# Shaping a minibinder against a Bacillus DNA methylase

The starting design is a 94-residue minibinder that lays two helices and their connecting loop against a C-5 cytosine-specific DNA methylase family protein from the Bacillus cereus group. The target sequence may represent just one domain.

Target: MYGINSLSKQQIESLREYMIIFENVEGLKNLKNKESLQEILYRFEKFLYQNEFILNFDYISWGKTEKVDRYIKNENVVKEANLITIKKLLTYHLRMNRFYEGYLCDVIYIGHMSCIIRRLMKIAKDTLNNN

Starting design: DADFRRRLRDELDEQLREWESDYRRLKAEGYLDDGPFGELSPEARARNIARAAYQLGQDGLSPEERRERAPDVREAAAEVYDRALAFARRVEAQ

Folding the sequences together gives this model.
């Protein structure tokens, strides 16, 4: 069931909101007590699950084979990834966050999460423009 | 509420069992020795799953309910921490 699907307009708008939040790295590092970065990350995680961006697959084997560090270190690899690969990458990061304190924070701080979201939005825009 | 505490702990037990299974696999594959963002201690890993447990316990609660249930959720998350830490130390000792 997890083939390539076009994103809904509602999904695209939500992704844009998260992209804006995550691009403001200095704002995230200086968050006041009203809402912690961890609460933002939890809501983002729930959003990803609720909108079918998280896949049920062997992320451990995939991460080894694909050498996920390639995606982290090279923005161009992310910019050319297809939708399924982006969903696998998101899944990998959410799962690894359960084993590394601050993992998602660091993924965001280095700009990798924003790169992923931009790629998702470009895939969605290309789909809408071709329809 | 005793029903809330029971349901919370049942769900956290399931999450912890899944986490333990993945832990063994990641350790066997060498992932837990090197992280893309540095080396992690068993304590850091236990804190991370405990934080996720706390967030899960707060899920779906109104602000008033979050305050009311916070002691129960905090206690359940602390139990997850203790269990996860003991597990991680046993795996790392092998």

The binder's first helix lies across the target's Y59, I60 and F99, and its loop covers the target's Y100 and a patch around Y103. Its second helix runs past the target's N97 and E101 toward Q38 and Y42.

All structures and outcomes here are computed from models of the interface, not measured. Each step alters the incumbent, the best design so far, and is compared with it.

## Step 1: E18Q

The binder's E18, in the first helix, grazes the target's R95 and R98. Does removing its charge matter?

Predicted binding stays about the same. Q18 makes no steady contact, and the binder's R51 lets go of the target's Q38. The starting design remains the incumbent.

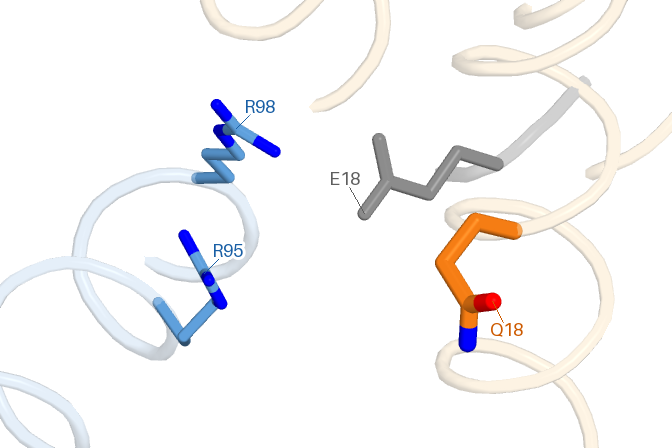
E18Q beside the target's R95 and R98, with the old side chain gray, the new one orange and target residues blue. These views use one predicted model apiece and draw its polar contacts as dashes; the text follows the consensus of the predictions, so the two can differ.

## Step 2: E18R

What if E18, at the edge of those target arginines, becomes positive?

Again the prediction hardly moves, and the change is dropped. R18 finds no lasting partner, though the binder's Q15 gains a hydrogen bond to the target's R98. Position 18 seems too peripheral for charge to matter.

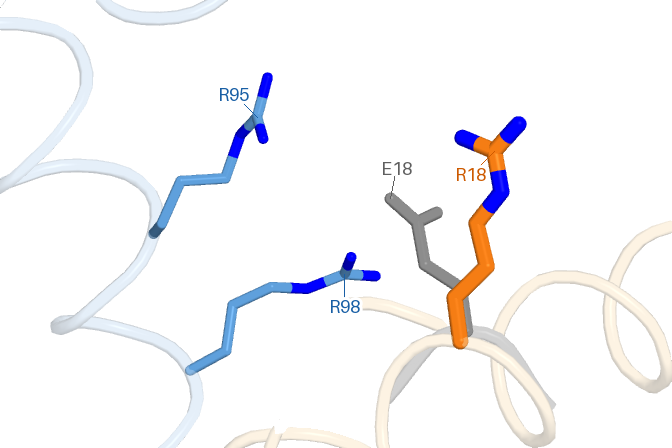
E18R with the target's R95 and R98.

## Step 3: R25G and L26A

In the first helix, R25 forms a salt bridge with the target's D58 and leans on I60, while L26 nestles against the target's I60, M96 and F99. What does shrinking both do?

The pair is predicted to diminish binding sharply, and no reliable binding mode emerges. Lost charge pairing, lost hydrophobic contact and glycine's tendency to loosen helices could all contribute.

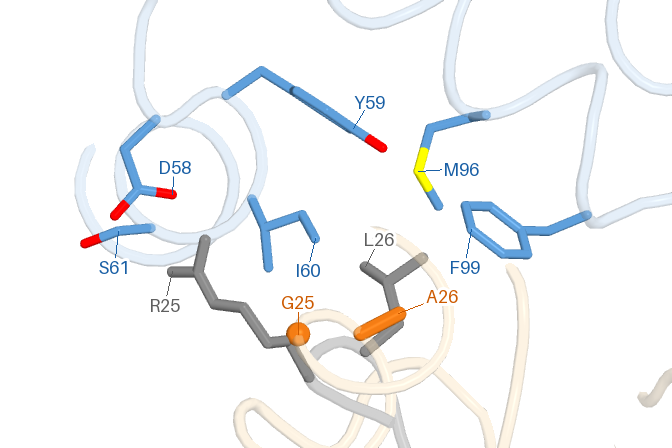
R25G and L26A with the target's D58, I60, M96 and F99.

## Step 4: D22R

The binder's D22, also in the first helix, hydrogen-bonds to the target's Y59 and touches I60 and F99. How does arginine fare here?

Predicted binding falls steeply, leaving the binder's placement uncertain. A long, positive side chain probably suits neither this snug site nor the target's nearby R95 and R98.

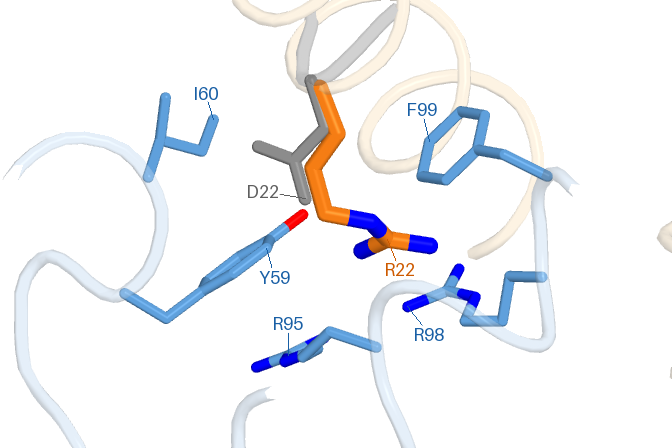
D22R, laid onto the earlier design's pose, with the target's Y59, I60, R95, R98 and F99.

## Step 5: R25Y

What happens when tyrosine replaces R25, the partner of the target's D58 and I60?

This is predicted to diminish binding, and the model settles on no trustworthy arrangement. Tyrosine, like glycine, cannot form the salt bridge, which may explain the loss.

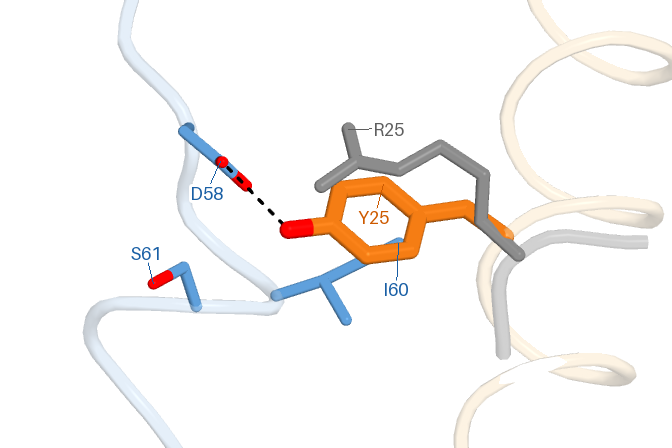
R25Y with the target's D58, I60 and S61.

## Step 6: D22R and D34E

D22 bonds to the target's Y59, and the binder's loop residue D34 only brushes the target's Y100. What comes of changing them together?

A large loss of binding is predicted, again without a dependable pose. D22R did as much alone, so little can be inferred about D34E.

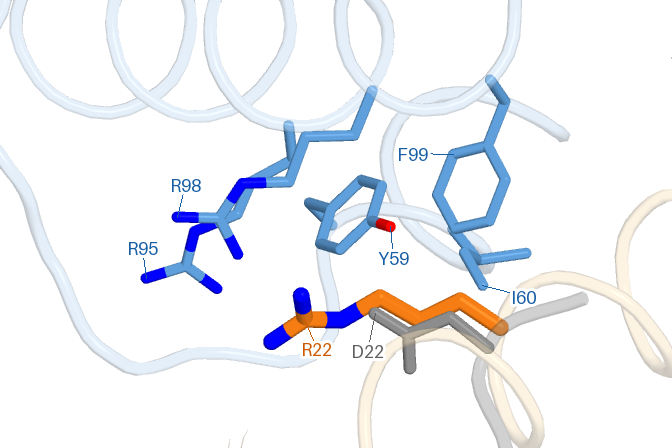
D22R with the target's Y59, I60, R98 and F99.

## Step 7: L16A

L16, in the binder's first helix, has no steady contact with the target. Does trimming it make a difference?

The change is predicted to boost binding, and this design becomes the incumbent. A16 makes no steady contact either, so the contacts do not explain the gain.

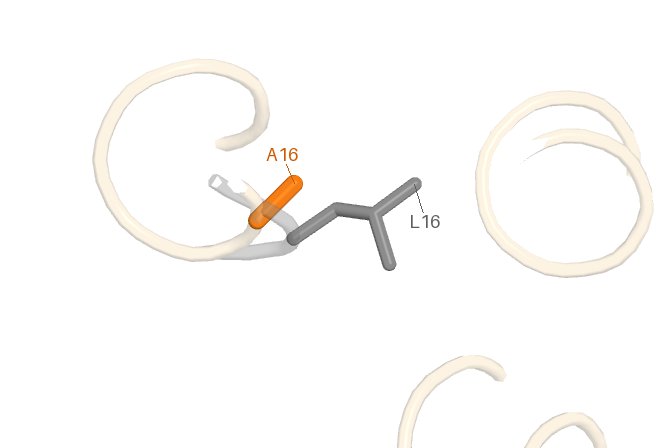
L16A, with no target residue close enough to draw.

## Step 8: Y31L and N48S

The binder's loop residue Y31 hydrogen-bonds to the backbone of the target's K64 and, through its own backbone, to Y100. N48, in the second helix, bonds to the backbone of the target's N97. What do smaller residues do?

Together they are predicted to boost binding greatly, and both are carried forward. L31 keeps the Y100 bond but loses the one to K64, while S48 still reaches N97. Less bulk may let the binder seat better, though this step cannot divide the credit.

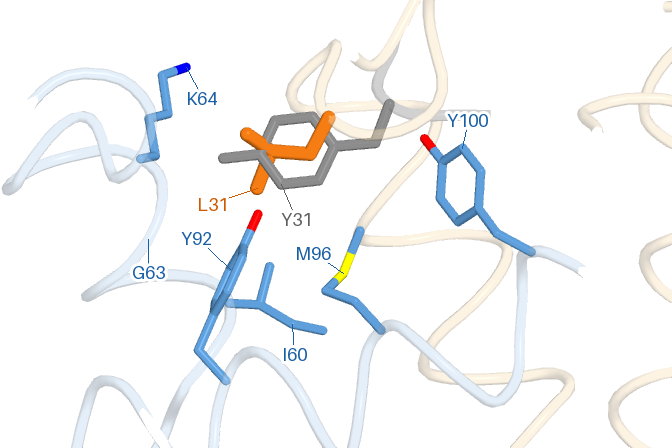
Y31L with the target's I60, K64, M96 and Y100.

## Step 9: S48L

S48 bonds to the backbone of the target's N97. How does leucine compare?

It is predicted to diminish binding severely. L48 presses against the target's R98, Y100 and E101 without that bond, and the binder's F37 leaves the target's I72, V107 and I110. The extra bulk seems to displace the loop.

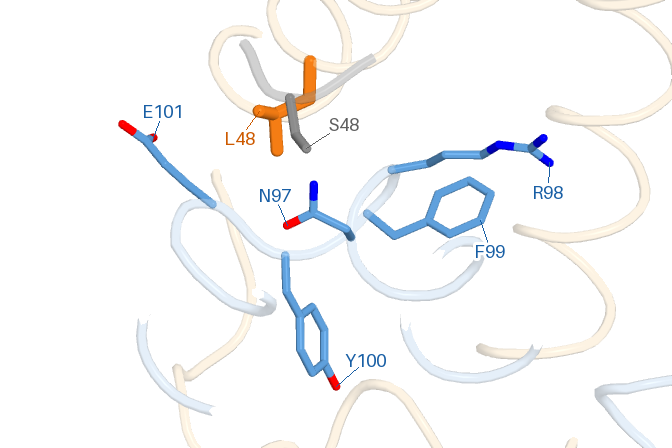
S48L with the target's N97 through E101.

## Step 10: F37M and I49T

The binder's loop residue F37 rests on the target's I72, Y103, D106, V107 and I110, while I49 in the second helix skims R98. What follows from methionine and threonine?

Predicted binding is essentially unchanged, so the incumbent stays. M37 covers the same patch, and T49 hydrogen-bonds to the backbone of the target's R98, but the binder's E29 loses its salt bridge to K64. Gains and losses may cancel.

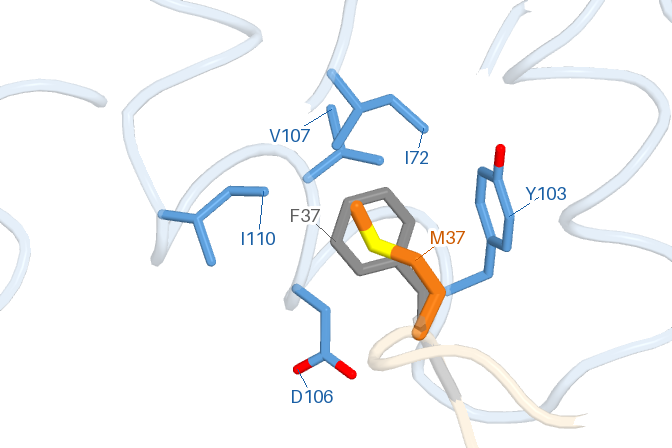
F37M with the target's I72, Y103, D106, V107 and I110.

## Step 11: L26I and E39A

L26 sits against the target's I60, M96 and F99. The loop's E39 shares a backbone hydrogen bond with the target's E101, bringing their negative charges close. How does this pair of changes fare?

It is predicted to diminish binding. I26 keeps leucine's partners and adds Y59, while A39 loses contact. The binder's L31 releases the target's Y100, and F37 slips off I72 and I110. This loop shift may be the cost, but either change could cause it.

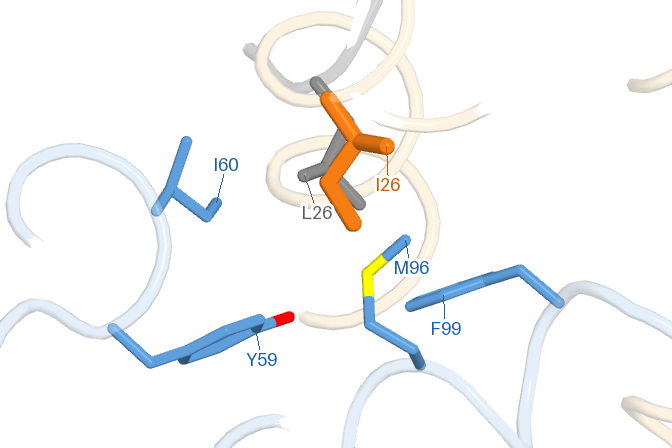
L26I with the target's Y59, I60, M96 and F99.

## Step 12: E39R

What if E39, lying next to the target's E101, has its charge reversed?

The reversal is predicted to boost binding, giving a new incumbent. R39 has no steady partner, so relief of repulsion is a likelier reason than direct contact, although alanine also removed the charge and brought no gain alongside L26I. Elsewhere, the binder's D22 gains a salt bridge to the target's R98, P36 takes over I72 from F37, and S48 trades N97 for contact with F99.

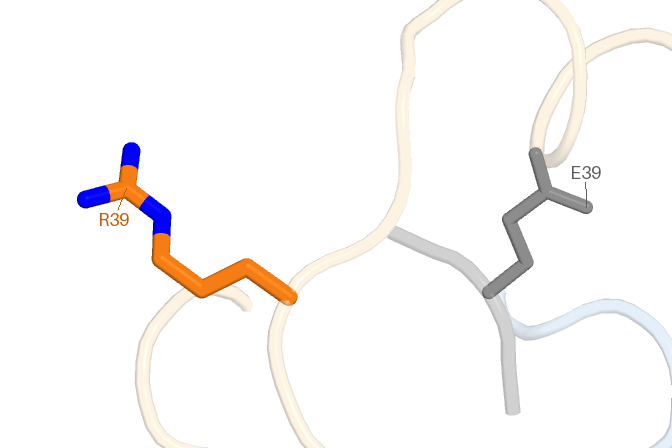
E39R, with the old binder laid onto the new pose and no target residue close enough to draw.

## Step 13: D34L

The loop's D34 lies just within reach of the target's Y100. What does a hydrophobic residue do there?

Predicted binding drops sharply. L34 settles against Y100 and bonds to it through its backbone, but the binder's W19 and D22 lose their polar links to the target's R98. The local gain may pull the first helix out of position.

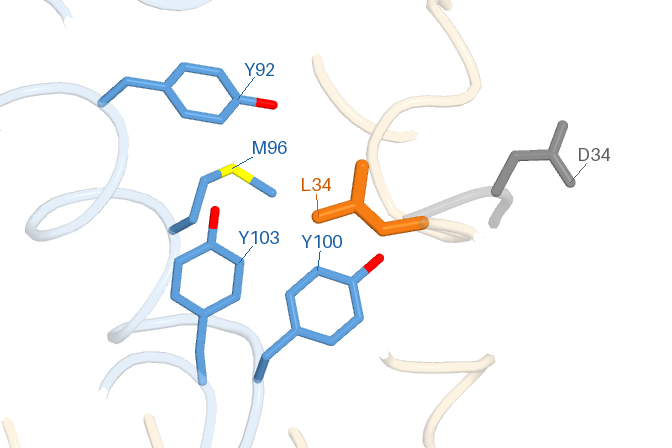
D34L with the target's Y92, M96, Y100 and Y103.

## Step 14: D34L and S48N

D34 brushes the target's Y100. S48 now fits against the target's R98 and F99 and bonds to the backbone of E101. What if both change?

The combination is predicted to diminish binding greatly. L34 scarcely meets Y100, and N48 leaves F99 and bonds to the backbone of Y100. With D34L already costly alone, asparagine's share is unclear.

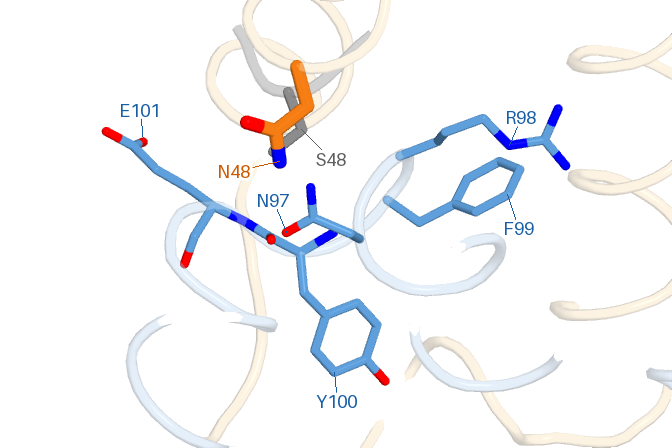
S48N with the target's N97 through E101.

## Step 15: L31Y

L31 holds the target's Y100 through a backbone hydrogen bond. What does restoring tyrosine do?

A steep decline in binding is predicted. Y31 regains the target's K64, but the binder's L32 loses its contact with F99 and its bond to Y100, and P36 leaves I72. The larger ring apparently unseats its loop neighbors.

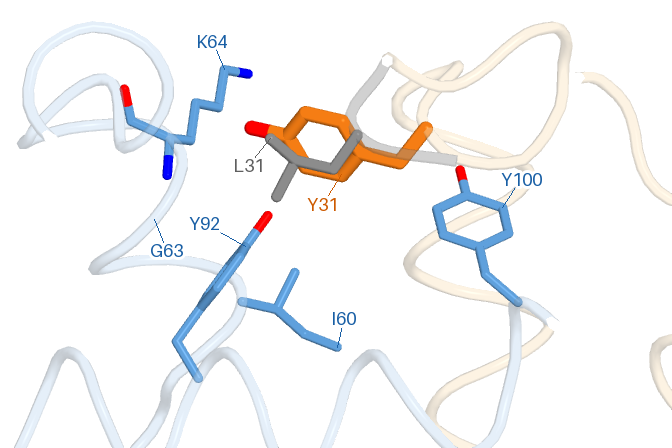
L31Y with the target's I60, G63, K64, Y92 and Y100.

## Step 16: S48N and I49L

S48 meets the target's R98, F99 and E101, and I49 leans on R98. How do asparagine and leucine compare?

They are predicted to diminish binding markedly. N48 bonds to the backbones of the target's N97 and R98, L49 hardly reaches R98, and the binder's D22 loses its salt bridge. Either change could be responsible.

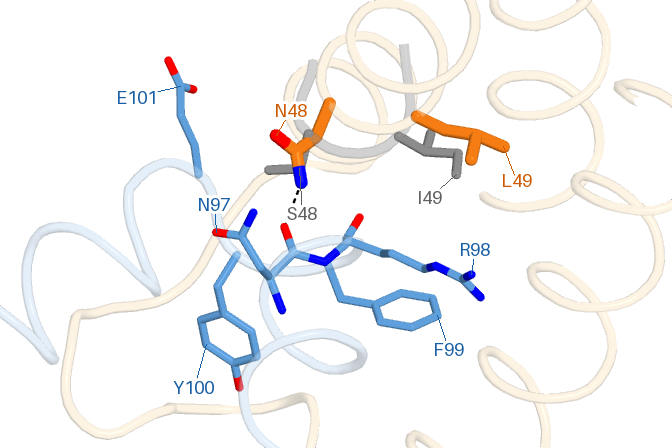
S48N and I49L with the target's N97 through E101.

## Step 17: S48N

What happens if only S48, tucked against the target's R98, F99 and E101, changes?

This alone is predicted to diminish binding greatly. N48 bonds to the backbone of the target's N97 and touches E101, but gives up R98 and F99. Polar asparagine and nonpolar leucine both fare badly, which suggests that size is the constraint.

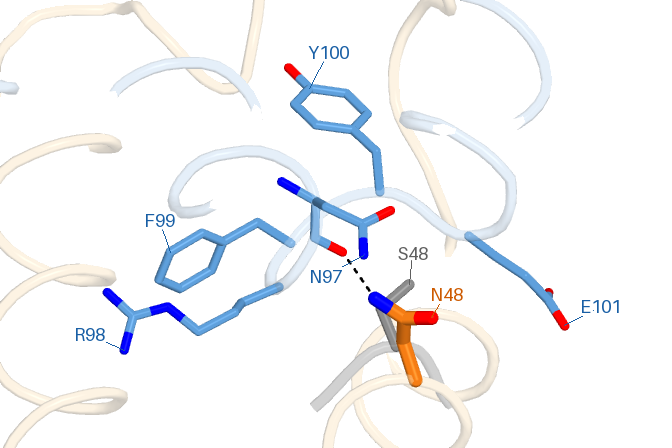
S48N alone with the target's N97 through E101.

## Step 18: R39E and S48N

R39 has no steady target contact, while S48 lies against the target's R98, F99 and E101. What if both revert to their starting residues?

Predicted binding is far weaker. E39 again puts negative charge beside the target's E101, and N48 bonds to the backbones of N97 and Y100. S48N alone could account for a loss this large.

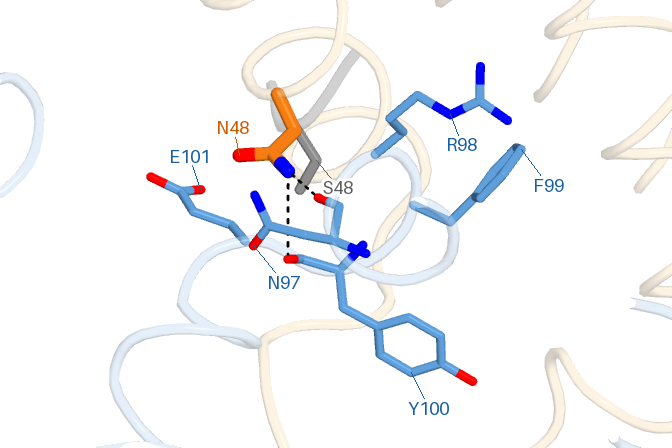
S48N, made here alongside R39E, with the target's N97 through E101.

## Step 19: P36L

The loop's P36 rests on the target's I72. How does leucine behave in its place?

It is predicted to diminish binding. L36 keeps I72, and the binder's F37 and G38 gain backbone bonds to the target's Y100. However, the binder's L31 loses its bond there, and W19 and D22 lose theirs to R98. Proline's rigidity probably helps set the loop's shape.

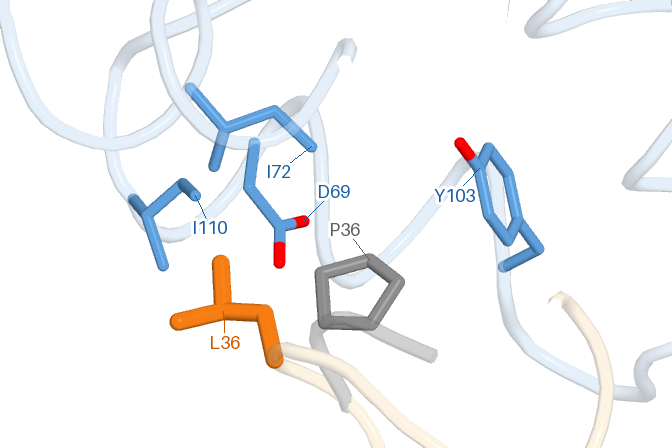
P36L with the target's D69, I72, Y103 and I110.

## The resulting design

The best design comes from step 12 and carries L16A, Y31L, E39R and N48S. It is predicted to bind far better than the start, with a confidently modelled interface.

Final design: DADFRRRLRDELDEQAREWESDYRRLKAEGLLDDGPFGRLSPEARARSIARAAYQLGQDGLSPEERRERAPDVREAAAEVYDRALAFARRVEAQ

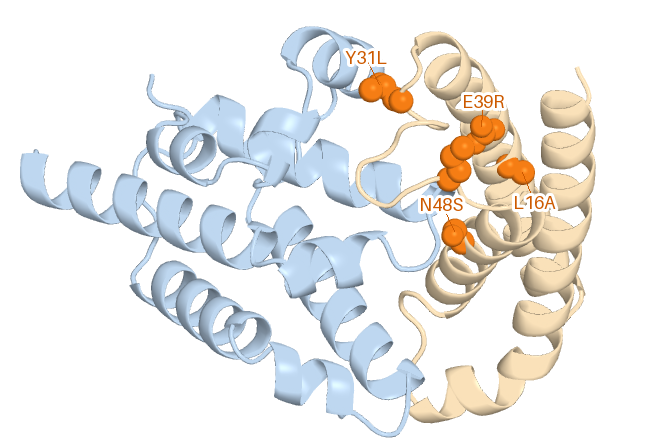
The whole final complex, with the target pale blue, the binder pale orange and the side chains that differ from the start as orange spheres.

## What this target wants

The predictions favor a first helix that covers the target's I60, M96 and F99, with hydrophobic W19, Y23 and L26 all meeting F99. Beside them, the binder needs a short acid at 22 for the target's Y59 and R98, and arginine at 25 for D58. Position 18 tolerates either charge, and alanine is preferred to leucine at 16 for unclear reasons.

In the loop, the models favor leucine at 31, aspartate at 34, proline at 36 and arginine over glutamate at 39, near the target's E101. A sizable hydrophobic residue at 37 covers the target's Y103, V107 and I110. In the second helix, position 48 needs to be small, with serine the best tried. The binder's R47 and D59 pair with the target's E101 and K46, though neither was varied.

The changes to avoid, by these predictions, are arginine at 22, loss of arginine at 25, tyrosine at 31, leucine at 34 or 36, and anything bulkier than serine at 48. A new local contact often comes at the expense of others across the interface.